Researcher: The target is Streptococcus dipicolinate synthase: MYQVVKMQAEFEPWWFFEDWQKNITESADFIQFDEALVCFKEEWQRLYQKLPCYQSRQTLLAAFWSSKEQYWCEECADYLQNYHSLLLLEDWEIVSQKHYIACFEQQKGLVSFSG

The starting antibody Fv, numbered sequentially along each chain, is: VH: QVQLQQSDAELVKPGASVKISCKASGYTFTDDLMHWAKQKPEQGLEWIGYIYPKVGSIKYNEKFKGKATLTADKSSSTAYMQLNSLTSEDSAVYFCKRGPVSHWGQGTTLTVSS VL: DIQMTQSPASLSVSVGETVTITCRASENIFIYLAWYQQKQGKSPQLLVYAASRLLDGVPSRFSGSGSGTQYSLKINSLQSEDFGSYYCQHYLRSPHTFGGGTRLEIK

Modeller: All structures and binding outcomes here are predictions from modelled complexes, not measurements.

Researcher: Does heavy K59T weaken or strengthen the grip on the target?

Modeller: It is predicted to weaken it. This CDR-H2 lysine lies against target F17, and threonine is probably too short to replace its long hydrocarbon stem. The variant has no reliable pose to confirm that.

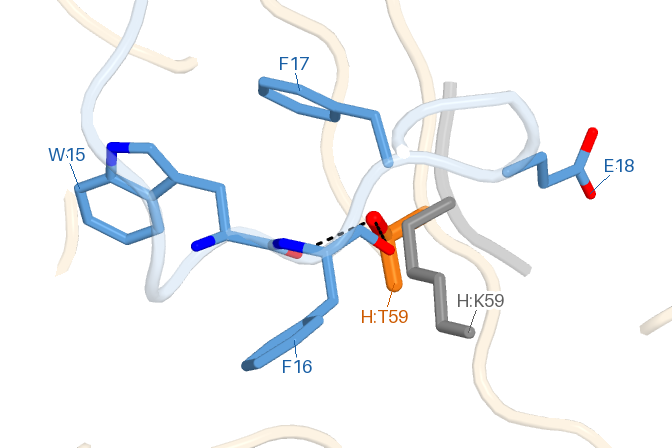
Heavy K59T near target W15, F16, F17 and E18, with the old side chain gray, the new orange and target residues blue. In every panel, a dashed line is a polar contact in that particular model; some don't hold up in repeat predictions, and the text doesn't count them.

Researcher: Should I expect light Y91Q to boost binding?

Modeller: No, expect essentially no change. The CDR-L3 tyrosine has no stable contact, while glutamine meets target S114. Contacts also appear elsewhere, with target F11, F16 and F113, but bring no clear benefit, so the starting design remains the current lead.

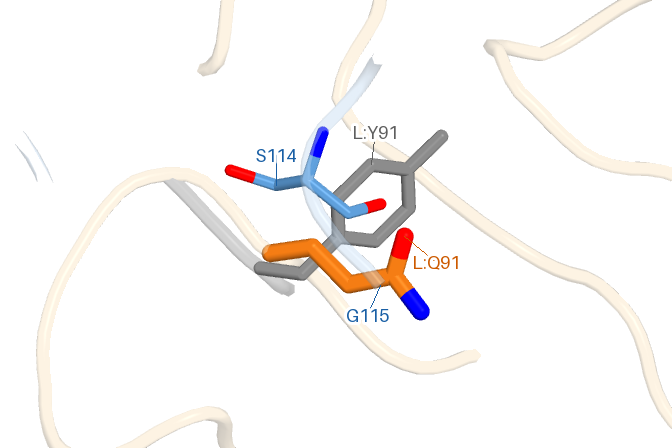
Light Y91Q beside target S114 and G115.

Researcher: Is heavy L33N likely to gain or lose affinity?

Modeller: A large loss is predicted. This CDR-H1 leucine nestles against target W15 and F17. The variant cannot be placed with confidence, but a polar amide is presumably a poor partner for those aromatic rings.

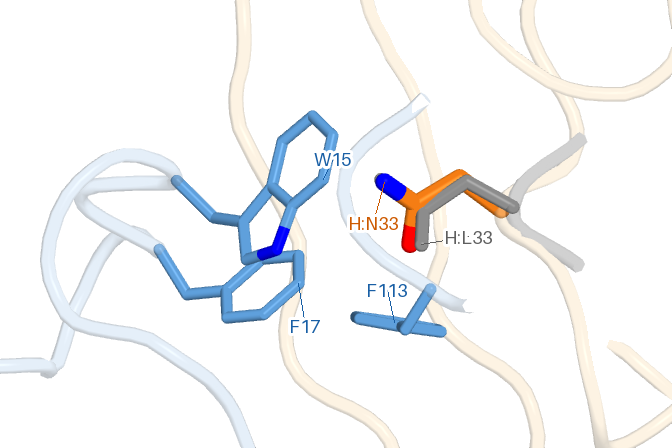
Heavy L33N overlaid on the earlier pose, near target W15, F17 and F113.

Researcher: Does combining heavy Y52S and K59R with light Y32F and L92Y leave less affinity than the current lead has?

Modeller: Yes, far less is predicted, and the pose is uncertain. In the lead, heavy Y52 contacts target F11 and F17, heavy K59 meets target F17, and light L92 meets target T59. Light Y32 rests on target R57 and hydrogen-bonds to target E105. Losing the heavy Y52 ring or the light Y32 hydroxyl could matter, but no mutation is isolated.

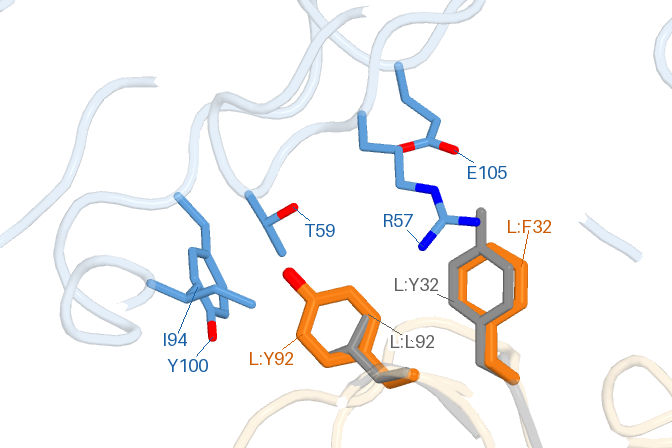
Light Y32F and L92Y overlaid on the earlier pose, near target R57, T59 and E105.

Researcher: If I introduce heavy L33S with light E27D, N28L and Y91P, does binding go down?

Modeller: Yes, predicted binding drops steeply, with no dependable pose. Serine removes the hydrophobic bulk facing target W15 and F17. Light E27 and N28 both contact target Q97 and Y100 in the lead, and proline may distort CDR-L3, so any of the mutations could contribute.

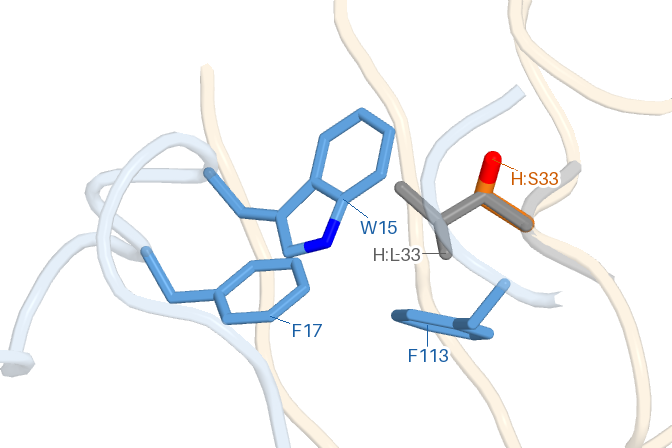
Heavy L33S overlaid on the earlier pose, near target W15, F17 and F113.

Researcher: Is light Y32K bad news for binding?

Modeller: Yes, according to the prediction. It replaces the CDR-L1 tyrosine that engages target R57 and E105. Lysine might pair with the glutamate, but it lacks a flat ring and brings positive charge near the arginine. Its actual placement is unresolved.

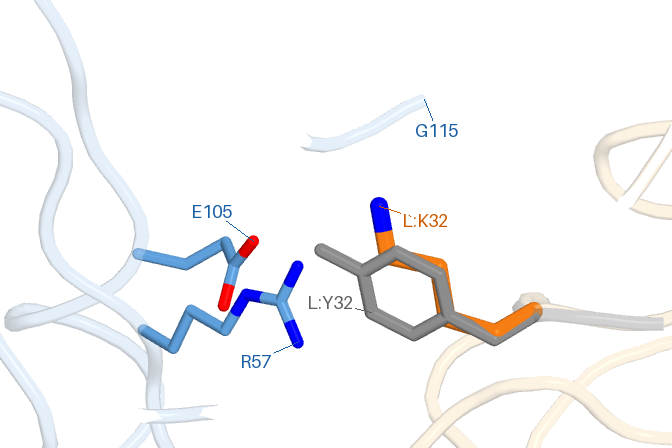
Light Y32K overlaid on the earlier pose, near target R57, E105 and G115.

Researcher: Does light Y32N loosen or tighten the grip?

Modeller: It loosens the modelled grip, again without a trustworthy pose. Asparagine is neutral and can hydrogen-bond, which suggests that the shared problem is losing tyrosine's shape, beyond any effect of charge.

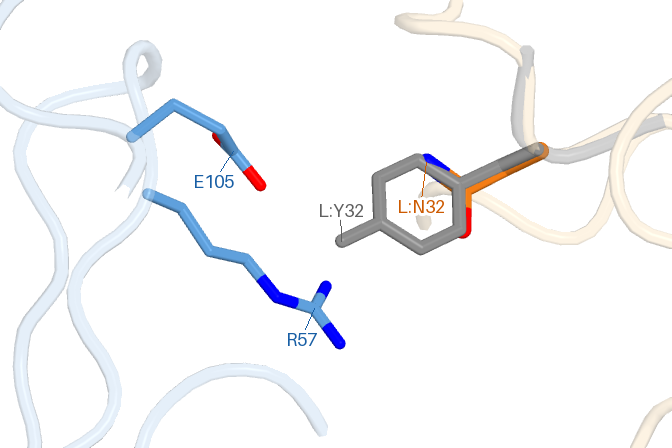
Light Y32N overlaid on the earlier pose, near target R57 and E105.

Researcher: Should I expect a boost from light F30L?

Modeller: Yes, a boost is predicted, and this becomes the current lead. The CDR-L1 phenylalanine touches target Q58, T59 and Y100; leucine keeps Q58 and Y100 as the pose shifts. A more compact side chain may let the loop settle better.

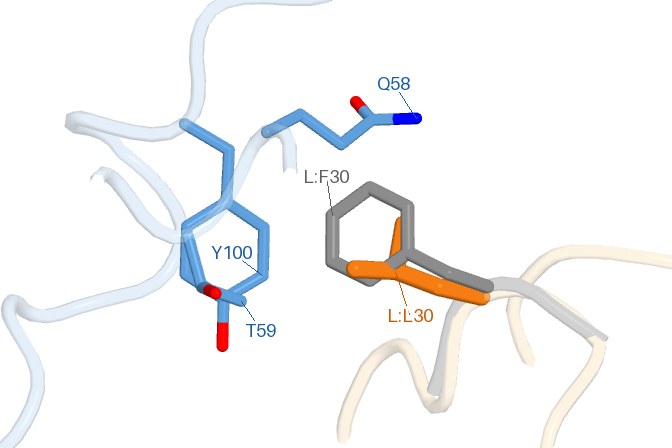
Light F30L beside target Q58, T59 and Y100.

Researcher: From there, would light L30M gain or lose affinity?

Modeller: It is expected to lose affinity, so leucine stays. Methionine still meets target Q58 and Y100, while heavy P100 gains contact with target F113 and light R93 hydrogen-bonds to target Y100. These contacts don't explain the decline.

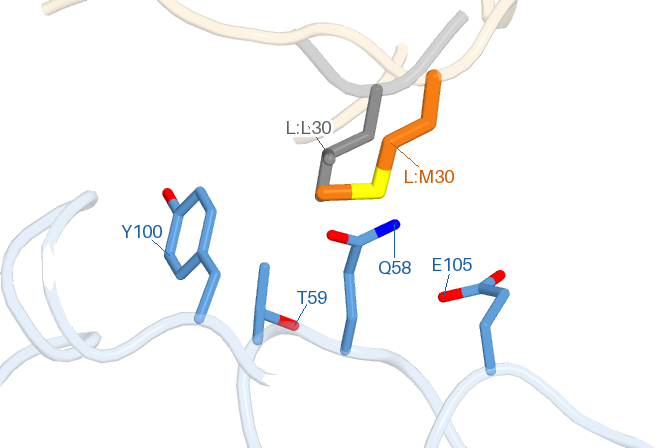
Light L30M beside target Q58, T59, Y100 and E105.

Researcher: Does light Y32L retain less affinity than the current lead?

Modeller: Yes, its computed affinity is lower. In this lead, the tyrosine both lies against target R57 and hydrogen-bonds to it. Leucine makes no lasting contact and the pose moves, suggesting that hydrophobicity alone is insufficient here.

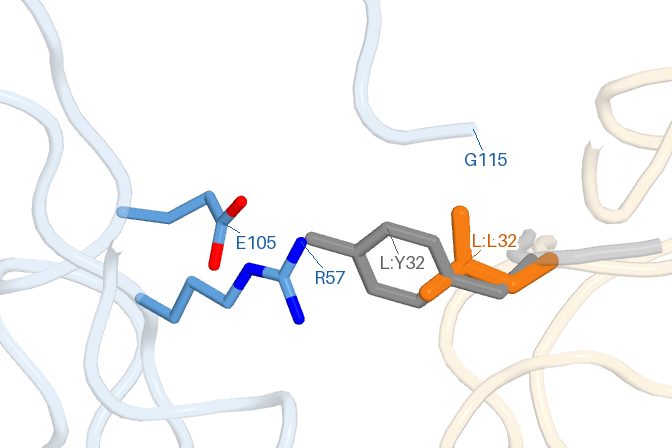
Light Y32L near target R57, E105 and G115.

Researcher: If I introduce heavy L33M, does binding fall?

Modeller: No, predicted binding holds steady, and the lead is unchanged. Methionine keeps leucine's contacts with target W15 and F17, though the pose shifts and heavy K54 leaves target C76. Unlike asparagine or serine, it offers the nonpolar bulk these rings seem to need.

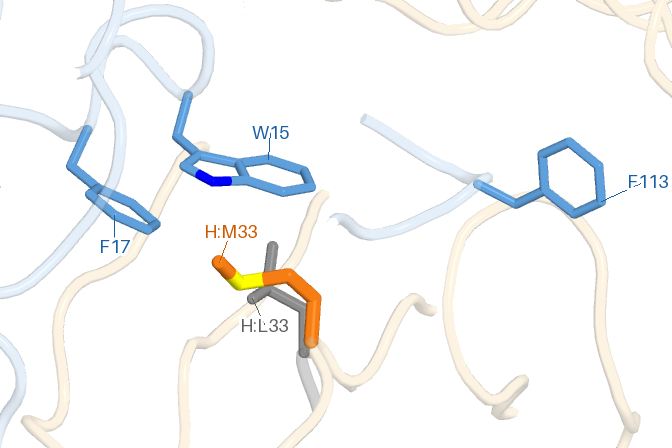
Heavy L33M beside target W15, F17 and F113.

Researcher: Is it bad news to combine heavy L33M, S57A and P100E with light A50V?

Modeller: No, the prediction is good news, and all four enter the current lead. Heavy M33 keeps target W15 and F17, and heavy A57, like the serine, touches that F17. In CDR-H3, heavy P100E trades target S114 for W15. Light position 50, in CDR-L2, has no stable contact before or after. Heavy L33M alone is neutral, and this round cannot assign the credit.

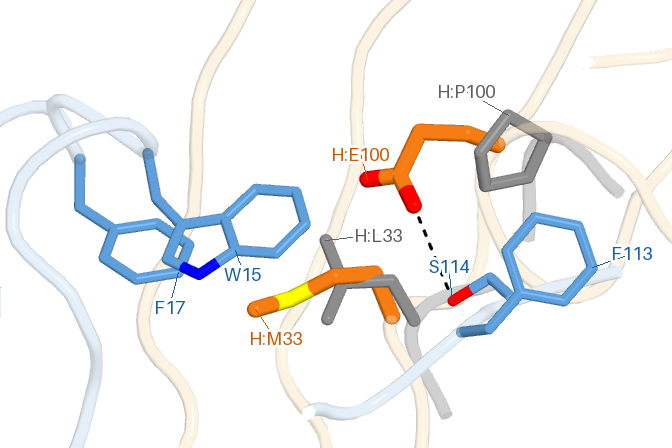
Heavy L33M and P100E near target W15, F17, F113 and S114.

Researcher: Does light Y49F weaken or strengthen binding?

Modeller: It strengthens predicted binding and is carried forward. This framework tyrosine only grazes target F113, whereas phenylalanine settles against it, joined by light V50. Heavy K74 meanwhile loses contact with target C76. Removing the hydroxyl plausibly suits the nonpolar neighbouring ring.

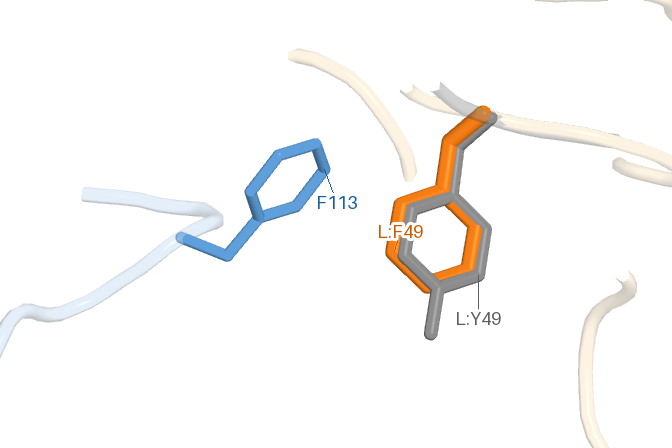
Light Y49F beside target F113.

Researcher: Should I expect light Y32H to improve binding?

Modeller: No, expect a large decline. Histidine gives up target R57 and merely brushes target W14 and F16 in a shifted pose, while light N28 loses target Y100. Heavy D31 escapes the like charge of target D78, apparently without compensating. The smaller ring probably cannot reproduce tyrosine's reach.

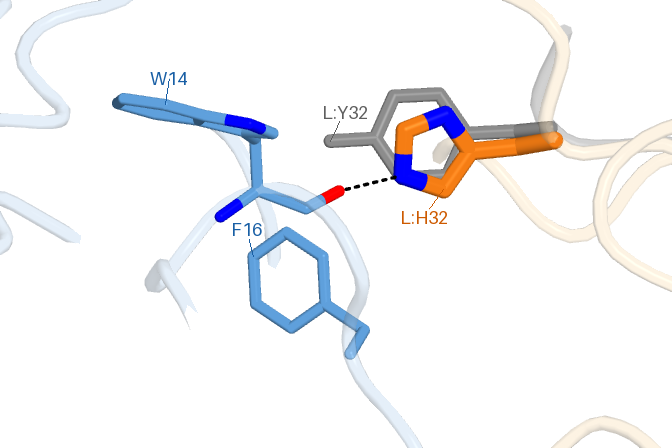
Light Y32H near target W14 and F16, with the old binder overlaid on the new pose.

Researcher: Would light L30F gain or lose affinity at this point?

Modeller: It is predicted to lose a great deal. The restored phenylalanine still touches target Q58 and Y100, and light E27 gains a hydrogen bond to the latter. However, light Y32 loses its bond to target R57, and light F49 parts from target F113. Extra bulk here may unsettle contacts elsewhere.

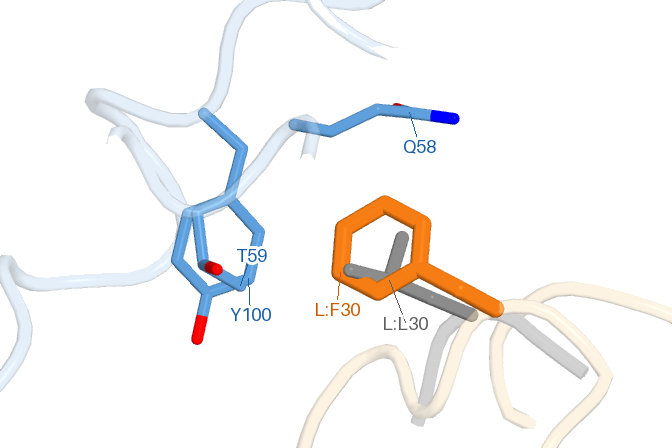
Light L30F beside target Q58, T59 and Y100.

Researcher: Does light N28D hold less affinity than the current lead?

Modeller: Yes, less is predicted. This CDR-L1 asparagine sits against target Q97 and Y100, with a backbone hydrogen bond to the glutamine. Aspartate keeps no steady contact despite its similar shape, so the negative charge is a likely cause.

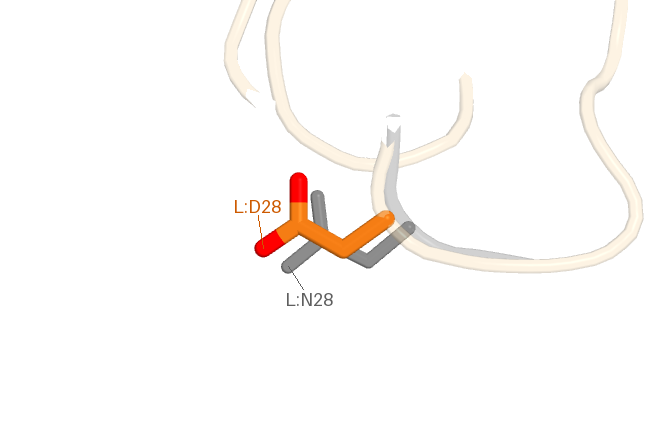
Light N28D, with the old binder overlaid on the new pose and no target residue close enough to draw.

Researcher: If I introduce light R93P, does binding go down?

Modeller: Yes, modelled binding drops sharply. The CDR-L3 arginine leans on target I94, which proline scarcely reaches, and light Y32 loses its hold on target R57. Proline's constrained backbone may disturb the neighbouring loop as well as its own.

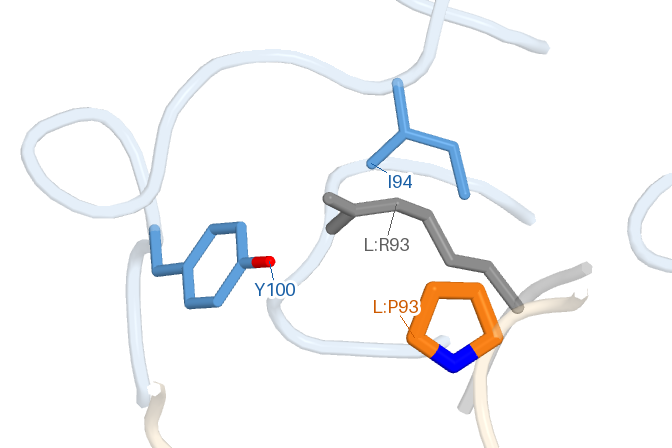
Light R93P near target I94 and Y100.

Researcher: Is light V50L bad news for binding?

Modeller: Neither good nor bad in the prediction, so valine stays. Leucine loses valine's contact with target F113, and light F49 loses it too. That cautions against explaining the light Y49F gain by this packing alone.

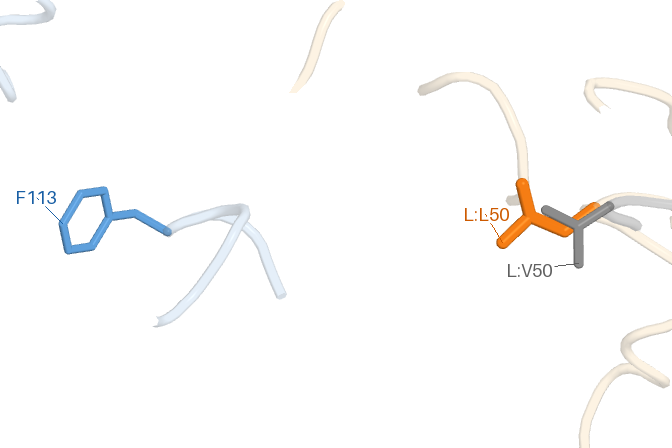
Light V50L near target F113.

Researcher: Which design is best overall?

Modeller: The one carrying heavy L33M, S57A and P100E with light F30L, Y49F and A50V. It is predicted to bind far better than the start, with a confidently modelled interface: VH: QVQLQQSDAELVKPGASVKISCKASGYTFTDDMMHWAKQKPEQGLEWIGYIYPKVGAIKYNEKFKGKATLTADKSSSTAYMQLNSLTSEDSAVYFCKRGEVSHWGQGTTLTVSS VL: DIQMTQSPASLSVSVGETVTITCRASENILIYLAWYQQKQGKSPQLLVFVASRLLDGVPSRFSGSGSGTQYSLKINSLQSEDFGSYYCQHYLRSPHTFGGGTRLEIK

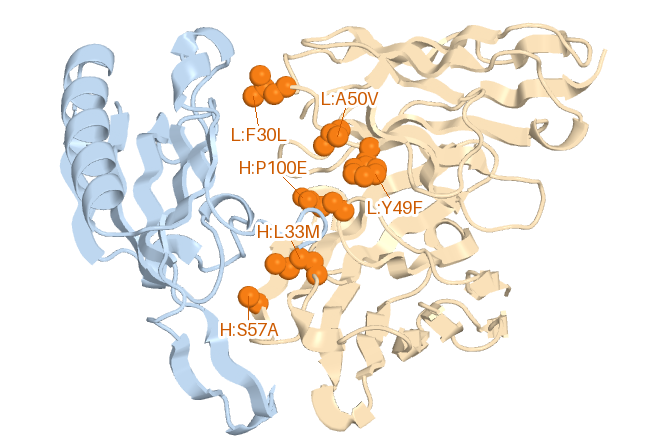
The final complex, with the target pale blue, the binder pale orange and the changed side chains as orange spheres.

Researcher: What does this target want from a binder?

Modeller: The predictions favor nonpolar cover for target F11, W15 and F17: leucine or methionine at heavy 33, alongside heavy Y50, Y52 and the long stem of heavy K59. Heavy A57 and E100 fit there too, though their individual value is unknown. Nearby, heavy K65 and K74 form salt bridges with target E18 and E75, which no round probes.

On the light chain, they favor neutral N28 and compact L30 against target Y100, tyrosine at 32 for target R57, arginine at 93 against target I94, and phenylalanine at 49 near target F113. They argue against small polar residues at heavy 33, threonine at heavy 59, aspartate at light 28, phenylalanine or methionine at light 30, proline at light 93, and replacing light Y32.